Engineer: This site mixes exposed hydrophobic side chains with charges and free backbone groups, so a binder must cover greasy surface without stranding polar atoms. The target is the Restriction system protein Mrr-like N-terminal domain-containing protein: MNDKDINIQHLKFTQRPIPIPVDYRPLYKISIIILVLKLCCRDNASTLLKLHLFSWILKSDSNMNVMRNYIISNYKKEIEVWNIEPALNRALQFAVADGLCEMTSTKKYKLTEKGESFYNSIIESESFTKEVEFLKFVGKNKITDSRIDEMTKQWKLQYVENK

The starting design is an 81-residue minibinder: MKKEYVEWISRILALAEEKGDSLSKMFLFNVLKAINQGRADEEYVRFAKSALQTLKDFMAEGVADLLQEFLDFLEEDVRRQ

Backbone model:
Amino acid sequence: MNDKDINIQHLKFTQRPIPIPVDYRPLYKISIIILVLKLCCRDNASTLLKLHLFSWILKSDSNMNVMRNYIISNYKKEIEVWNIEPALNRALQFAVADGLCEMTSTKKYKLTEKGESFYNSIIESESFTKEVEFLKFVGKNKITDSRIDEMTKQWKLQYVENK
Amino acid sequence: MKKEYVEWISRILALAEEKGDSLSKMFLFNVLKAINQGRADEEYVRFAKSALQTLKDFMAEGVADLLQEFLDFLEEDVRRQ
Repeated sequence: MNDKDINIQHLKFTQRPIPIPVDYRPLYKISIIILVLKLCCRDNASTLLKLHLFSWILKSDSNMNVMRNYIISNYKKEIEVWNIEPALNRALQFAVADGLCEMTSTKKYKLTEKGESFYNSIIESESFTKEVEFLKFVGKNKITDSRIDEMTKQWKLQYVENK
Repeated sequence: MKKEYVEWISRILALAEEKGDSLSKMFLFNVLKAINQGRADEEYVRFAKSALQTLKDFMAEGVADLLQEFLDFLEEDVRRQ
């Protein structure tokens, strides 16, 4: 522990989380899950790995541009390892509990009829116009399960380096 | 990177590739990236262990167990001063 840390103790106390009446984080991630399932997944069903990829893509314009360039280059540019997001896993638990999607026997997440209705509500709200535009560009055919498998195969130990 | 880390990573990667377990590969490389970037402190390891619990059911059998053992080892190593 450094002397600076001791002198800043009062500032650390003011950083305690304050209860917020509305928690937007699960709703945002639930909405993203529903959009991806509907717009980018065959049979409205997806593996967990694919949902993590799209959650990462949609976090920033920069990430969306990385994926756009990957597609436009005919998959020649490399895609680095995308991040794990516990918030996505938690949102999936809420979505299943609320009946918006269900886990299939093949361990995929699939939209339910209620999930389809929620999708329509998202579209009507026009709250996700940029995300919807991007996901429609990708569609169901440009980032397939086979393509995702190819992405993960290029993750080699050379990124770890020697010794 | 420590020789012990490389040995753990090589074992886990080989098994994940053998079983076609791309999710476990993603998780392993996330941990590896954190180590290489100097971000693998005690808080990160706690985060990684929590994330593993949410992913285990989707991972190939045996691979999740090795990942858990690696994170336990990493946690103890990080706690040593």

Analyst: Every structure and binding effect here is inferred by computation, not observed.

Engineer: On binder helix 3, Thr54 hydrogen-bonds to target Asn89, and Phe58 lies against target Leu48, Met103, Lys107 and Tyr109. Is Thr54Gln+Phe58His going to bind worse?

Analyst: No, it is predicted to bind better, and becomes the parent. Gln54 keeps the Asn89 bond, while His58 leaves Met103 and hydrogen-bonds to Tyr109 and the Lys107 backbone. The smaller ring may fit better, but either substitution could be responsible.

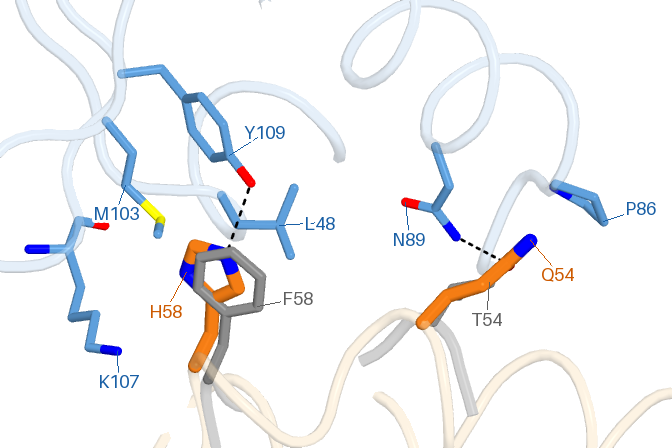
Thr54Gln+Phe58His near target Leu48, Asn89, Lys107 and Tyr109, with old side chains gray, new ones orange and target residues blue. Here and below, any dashes link polar atoms that lie close in one sampled model; some don't hold up in repeat predictions, and the text doesn't count them.

Engineer: His58 now holds those hydrogen bonds. Is His58Tyr beneficial, detrimental or neutral?

Analyst: Strongly detrimental, by prediction. Tyr58 reaches target Met103 and still bonds to Tyr109, but loses its bond to the Lys107 backbone. The longer, rigid side chain may sit awkwardly here.

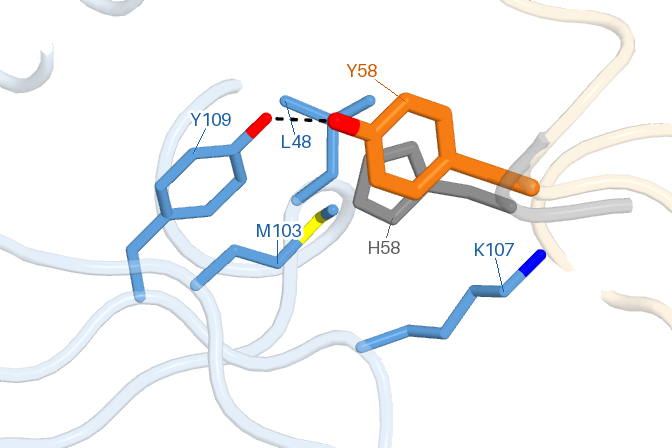
His58Tyr among target Leu48, Met103, Lys107 and Tyr109.

Engineer: Val6 on helix 1 touches target Val160, and Met26 on helix 2 nestles among target Leu49, His52, Trp82, Ile84 and Trp155. Is Val6Ile+Met26Asn neutral for binding?

Analyst: No, it is modelled as detrimental. Ile6 meets target Leu157 instead. Asn26 bonds to the Trp82 backbone but stops packing against His52 and Trp82. A small amide probably fills this hydrophobic pocket poorly, though Ile6 may contribute.

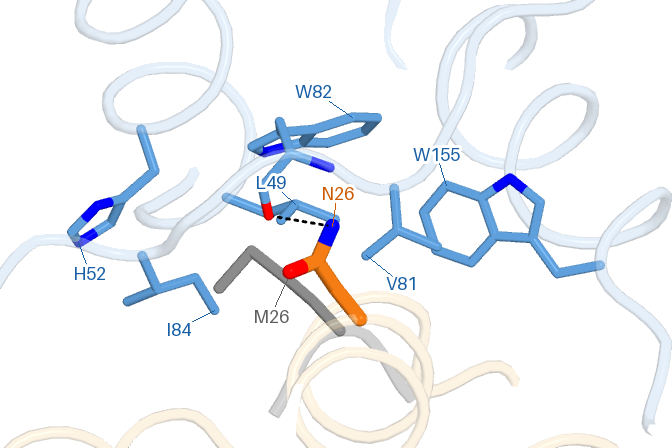
Met26Asn among target Leu49, His52, Trp82, Ile84 and Trp155.

Engineer: On helix 2, Ser22 hydrogen-bonds to target Thr152, and Asn30 to the backbone of target Trp82 and Ile84. What's the likely effect of Ser22Thr+Asn30Thr?

Analyst: A predicted loss in binding. Thr22 moves its bond to target Asp149, and Thr30 keeps only the Trp82 bond. Threonine probably cannot bridge that loop as an amide does, though its effect isn't isolated.

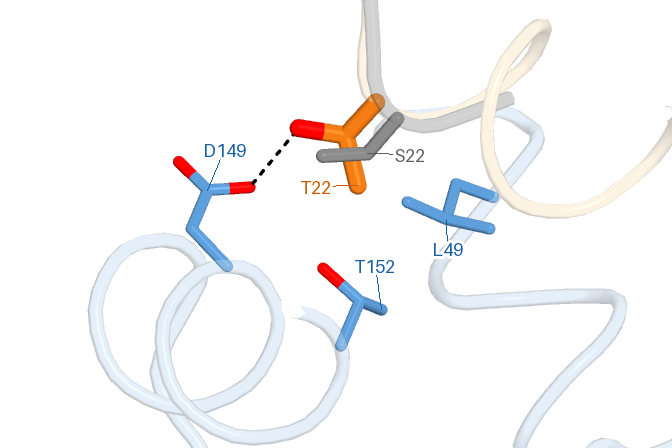
Ser22Thr beside target Leu49, Asp149 and Thr152.

Engineer: Further along, Phe29 rests on target Val81, Trp155, Lys156 and Leu157, while Asn36 grazes target Tyr159 and Val160. Does Phe29Arg+Asn36Ser enhance binding?

Analyst: No, it sharply reduces predicted binding. Arg29 retains only Val81 and Trp155, and Ser36 has no lasting contact. A flexible, charged chain seems a poor replacement for the ring.

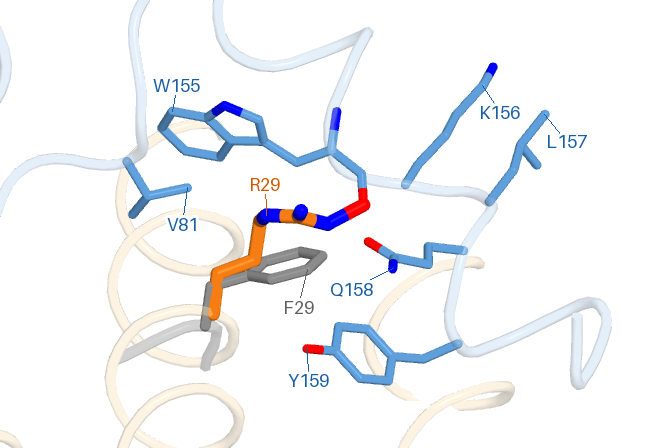
Phe29Arg near target Val81, Trp155, Lys156 and Leu157.

Engineer: Starting from those same parent contacts, is binding better with Phe29Thr+Asn36Ile?

Analyst: No, it is computed to be far worse. Ile36 reaches target Tyr159, but Thr29 loses target Lys156 and Leu157. Both mutants point to the missing ring, although both also alter position 36.

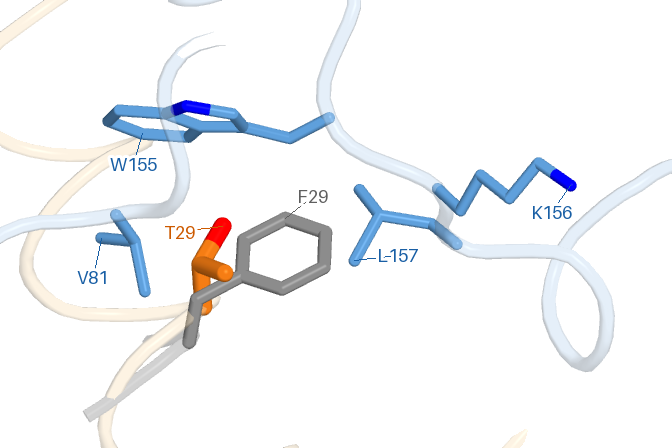
Phe29Thr near target Val81, Trp155, Lys156 and Leu157.

Engineer: Ser22 bonds to target Thr152, and His58 to target Lys107 and Tyr109. Will Ser22Gln+His58Tyr bind worse?

Analyst: Yes, much worse in the prediction. The binder shifts, Gln22 bonds to target Asp149, and Tyr58 touches only target Leu48 and Asn89. Tyrosine is already costly alone, so glutamine's share is unclear.

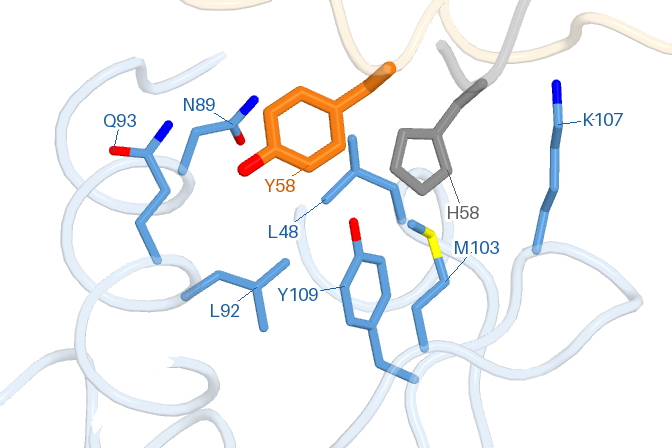
His58Tyr with target Leu48, Asn89, Lys107 and Tyr109.

Engineer: Leu55 on helix 3 contacts target Leu48 and Ile84. Choose a label for Leu55Met: beneficial, detrimental or neutral.

Analyst: Beneficial, with a large predicted gain, so this is the new parent. Met55 keeps Leu48 but not Ile84, and binder Leu23 now reaches Leu48 too. Flexible methionine may let its neighbours settle, but the contacts hardly explain so large an effect.

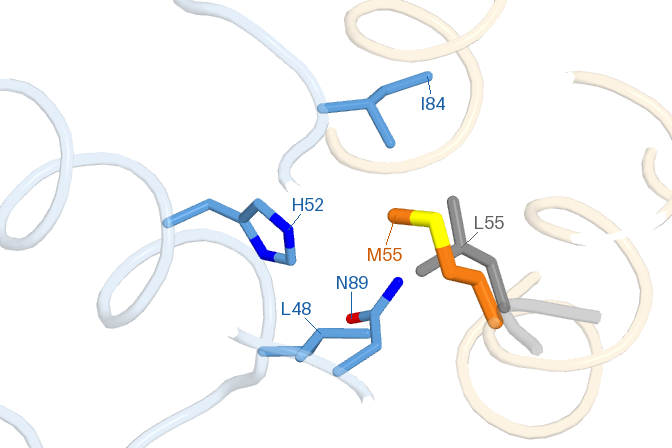
Leu55Met among target Leu48, His52, Ile84 and Asn89.

Engineer: Leu23 on helix 2 now covers target Leu48 and Leu49. Is Leu23Val a neutral change?

Analyst: No, it is expected to be detrimental. Val23 only brushes those leucines, probably because it is too short, and binder Gln54 loses its bond to target Asn89.

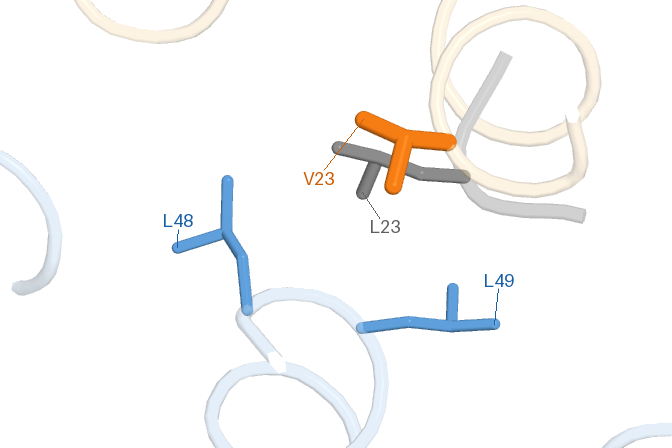
Leu23Val beside target Leu48 and Leu49.

Engineer: Ser10 on helix 1 skims target Leu157, and Met26 occupies the pocket by target Trp82 and Trp155. What is Ser10Asp+Met26Trp likely to do?

Analyst: It gives a predicted gain in binding and becomes the parent. Asp10 hydrogen-bonds to target Tyr159 and forms a salt bridge with target Lys163. Trp26 keeps the pocket contacts and adds a bond to the Trp82 backbone. Charge pairing, fuller packing or both could be responsible.

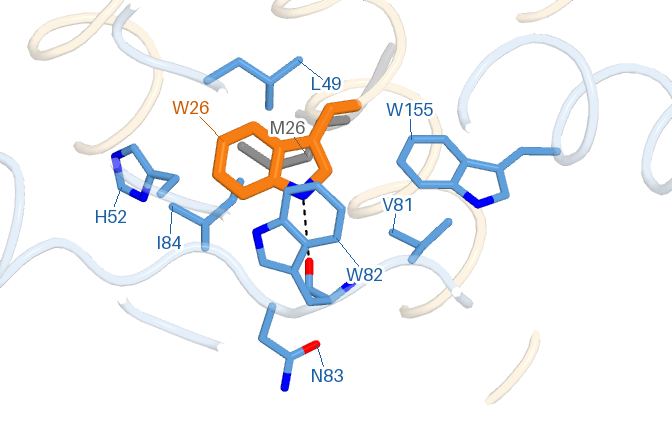
Met26Trp among target Leu49, His52, Trp82, Ile84 and Trp155.

Engineer: Lys25 on helix 2 bonds to target Thr152, while Asp41, in a binder loop, has no stable target partner. Does Lys25Ala+Asp41Ser enhance binding?

Analyst: No, predicted binding is about unaltered, and the parent stays. Ala25 scarcely reaches Thr152 and Ser41 remains unengaged, suggesting that the lysine's bond is dispensable.

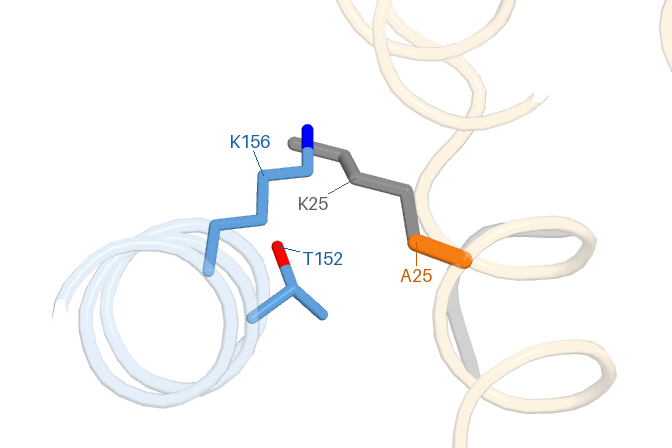
Lys25Ala near target Thr152 and Lys156.

Engineer: Leu23 still lies against target Leu48 and Leu49. Does the binder do better with Leu23Tyr?

Analyst: No, it is modelled as worse. Tyr23 touches both leucines, but binder Met55 loses its packing against target Leu48 and Asn89, and binder Gln54 its packing against Asn89. The ring may crowd helix 3.

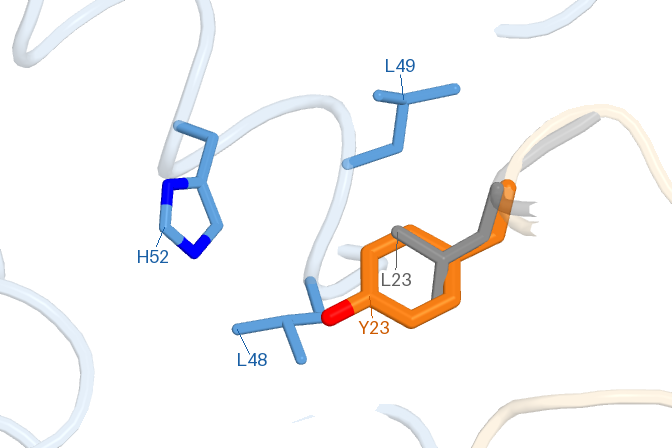
Leu23Tyr beside target Leu48, Leu49 and His52.

Engineer: Leu13 on helix 1 and Phe29 both contact target Lys156 and Tyr159, with Phe29 also covering target Val81 and Trp155. Is Leu13Asp+Phe29Asp going to bind worse?

Analyst: Yes, far worse by prediction. Both aspartates lose Tyr159, and binder Asp10 loses its hydrogen bond and salt bridge. Carboxylates are probably costly to strip of water against this largely nonpolar surface.

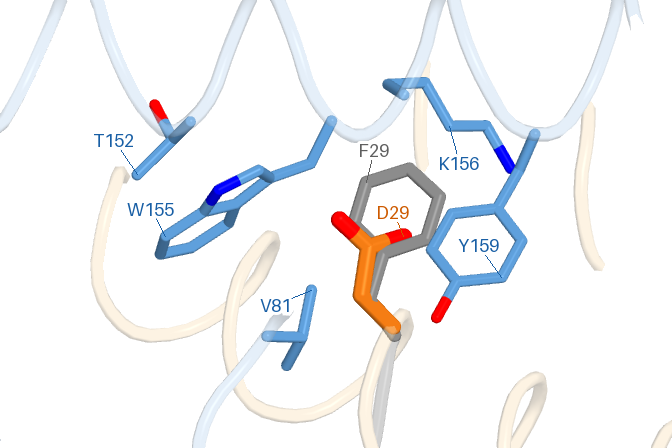
Phe29Asp near target Val81, Trp155, Lys156 and Tyr159.

Engineer: In this parent, Ser22 bonds to target Asp149, while Leu23 covers the target's leucine pair. Which label fits Ser22Asp+Leu23Tyr: beneficial, detrimental or neutral?

Analyst: Detrimental, with a large computed loss. Asp22 puts negative charge beside Asp149, and Tyr23 trades target Leu49 for a bond to target Asn89. Repulsion plausibly adds to tyrosine's own cost.

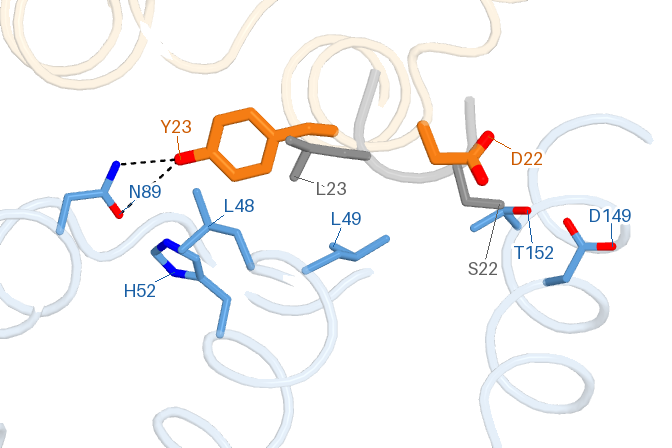
Ser22Asp+Leu23Tyr near target Leu48, Leu49, Asn89 and Asp149.

Engineer: With Leu23 on those leucines and His58 bonded to target Lys107 and Tyr109, is Leu23Ala+His58Arg neutral?

Analyst: No, the prediction is detrimental. Ala23 just grazes target Leu49. Arg58 keeps histidine's packing and adds target Met103, but bonds to the backbone of target Lys108 instead. Lost packing at position 23 would match the valine result, though arginine's effect isn't separated.

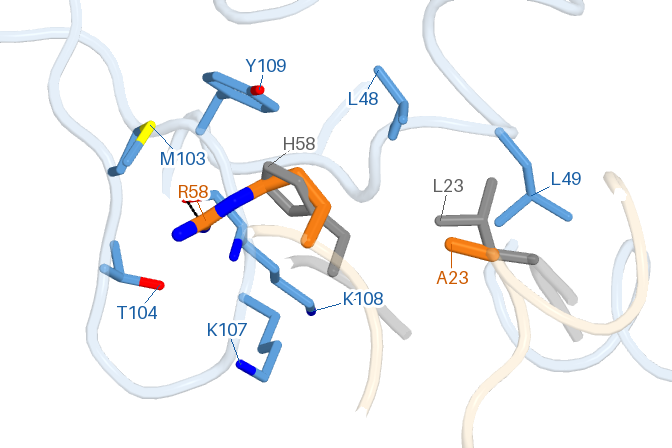
Leu23Ala+His58Arg with target Leu48, Leu49, Lys107, Lys108 and Tyr109.

Engineer: His58 has those same bonds and also leans on target Leu48. What's the likely effect of His58Met?

Analyst: No real change in predicted binding, so histidine stays. Met58 lies against target Leu48, Met103, Lys107 and Tyr109 without hydrogen-bonding, while the backbone of binder Met59 bonds to Lys107. Histidine's bonds appear replaceable, so tyrosine's problem is more likely shape.

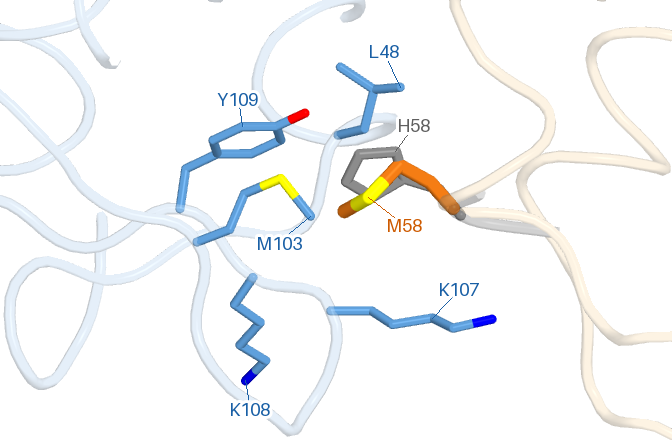
His58Met among target Leu48, Met103, Lys107 and Tyr109.

Engineer: Trp26 fills its pocket and bonds to the backbone of target Trp82. Does Trp26Phe enhance binding?

Analyst: No, modelled binding is about the same, and tryptophan stays. Phe26 gives up that bond and target His52 but gains target Val81. Hydrophobic filling seems to matter more than the bond.

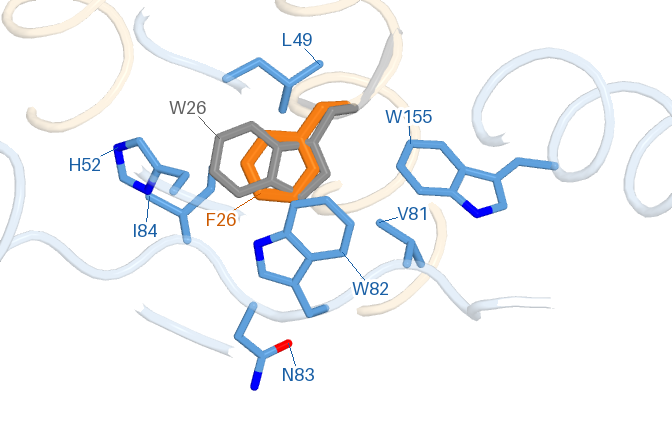
Trp26Phe among target His52, Val81, Trp82, Ile84 and Trp155.

Engineer: Which design ranks best overall?

Analyst: Ser10Asp+Met26Trp+Thr54Gln+Leu55Met+Phe58His, predicted to bind far better than the start, with a confidently modelled interface: MKKEYVEWIDRILALAEEKGDSLSKWFLFNVLKAINQGRADEEYVRFAKSALQQMKDHMAEGVADLLQEFLDFLEEDVRRQ

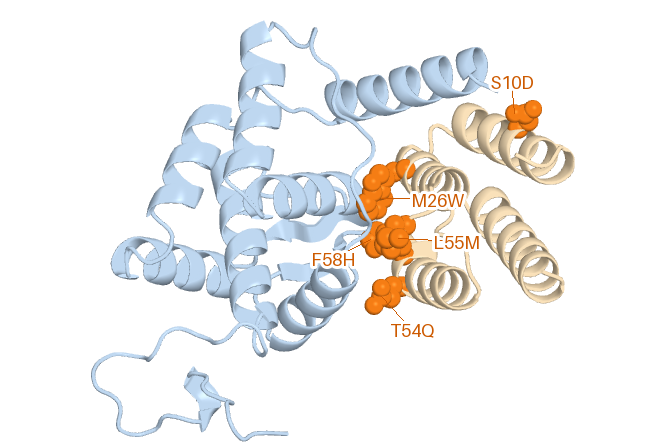
The final complex, with the target pale blue, the binder pale orange and side chains that differ from the start as orange spheres.

Engineer: What does this target want from a binder?

Analyst: The predictions favor a hydrophobic centre on helix 2: leucine at 23 against target Leu48 and Leu49, tryptophan or phenylalanine at 26 in the pocket by target Trp82, and phenylalanine at 29 across target Val81, Trp155 and Tyr159. On helix 3 they favor methionine at 55, the clearest single gain, and histidine or methionine at 58.

Around that centre, they favor designs with matched polar partners: Asp10 with target Lys163, Ser22 with target Asp149, Asn30 with the target's loop backbone, and Gln54 with target Asn89. The evidence for these, and for Phe29, comes from paired substitutions.

They argue against tyrosine at 23 or 58 and shorter side chains at 23. With less certainty about individual blame, they also disfavor a small polar residue at 26, polar or charged residues at 29, and negative charge at 13 or beside target Asp149.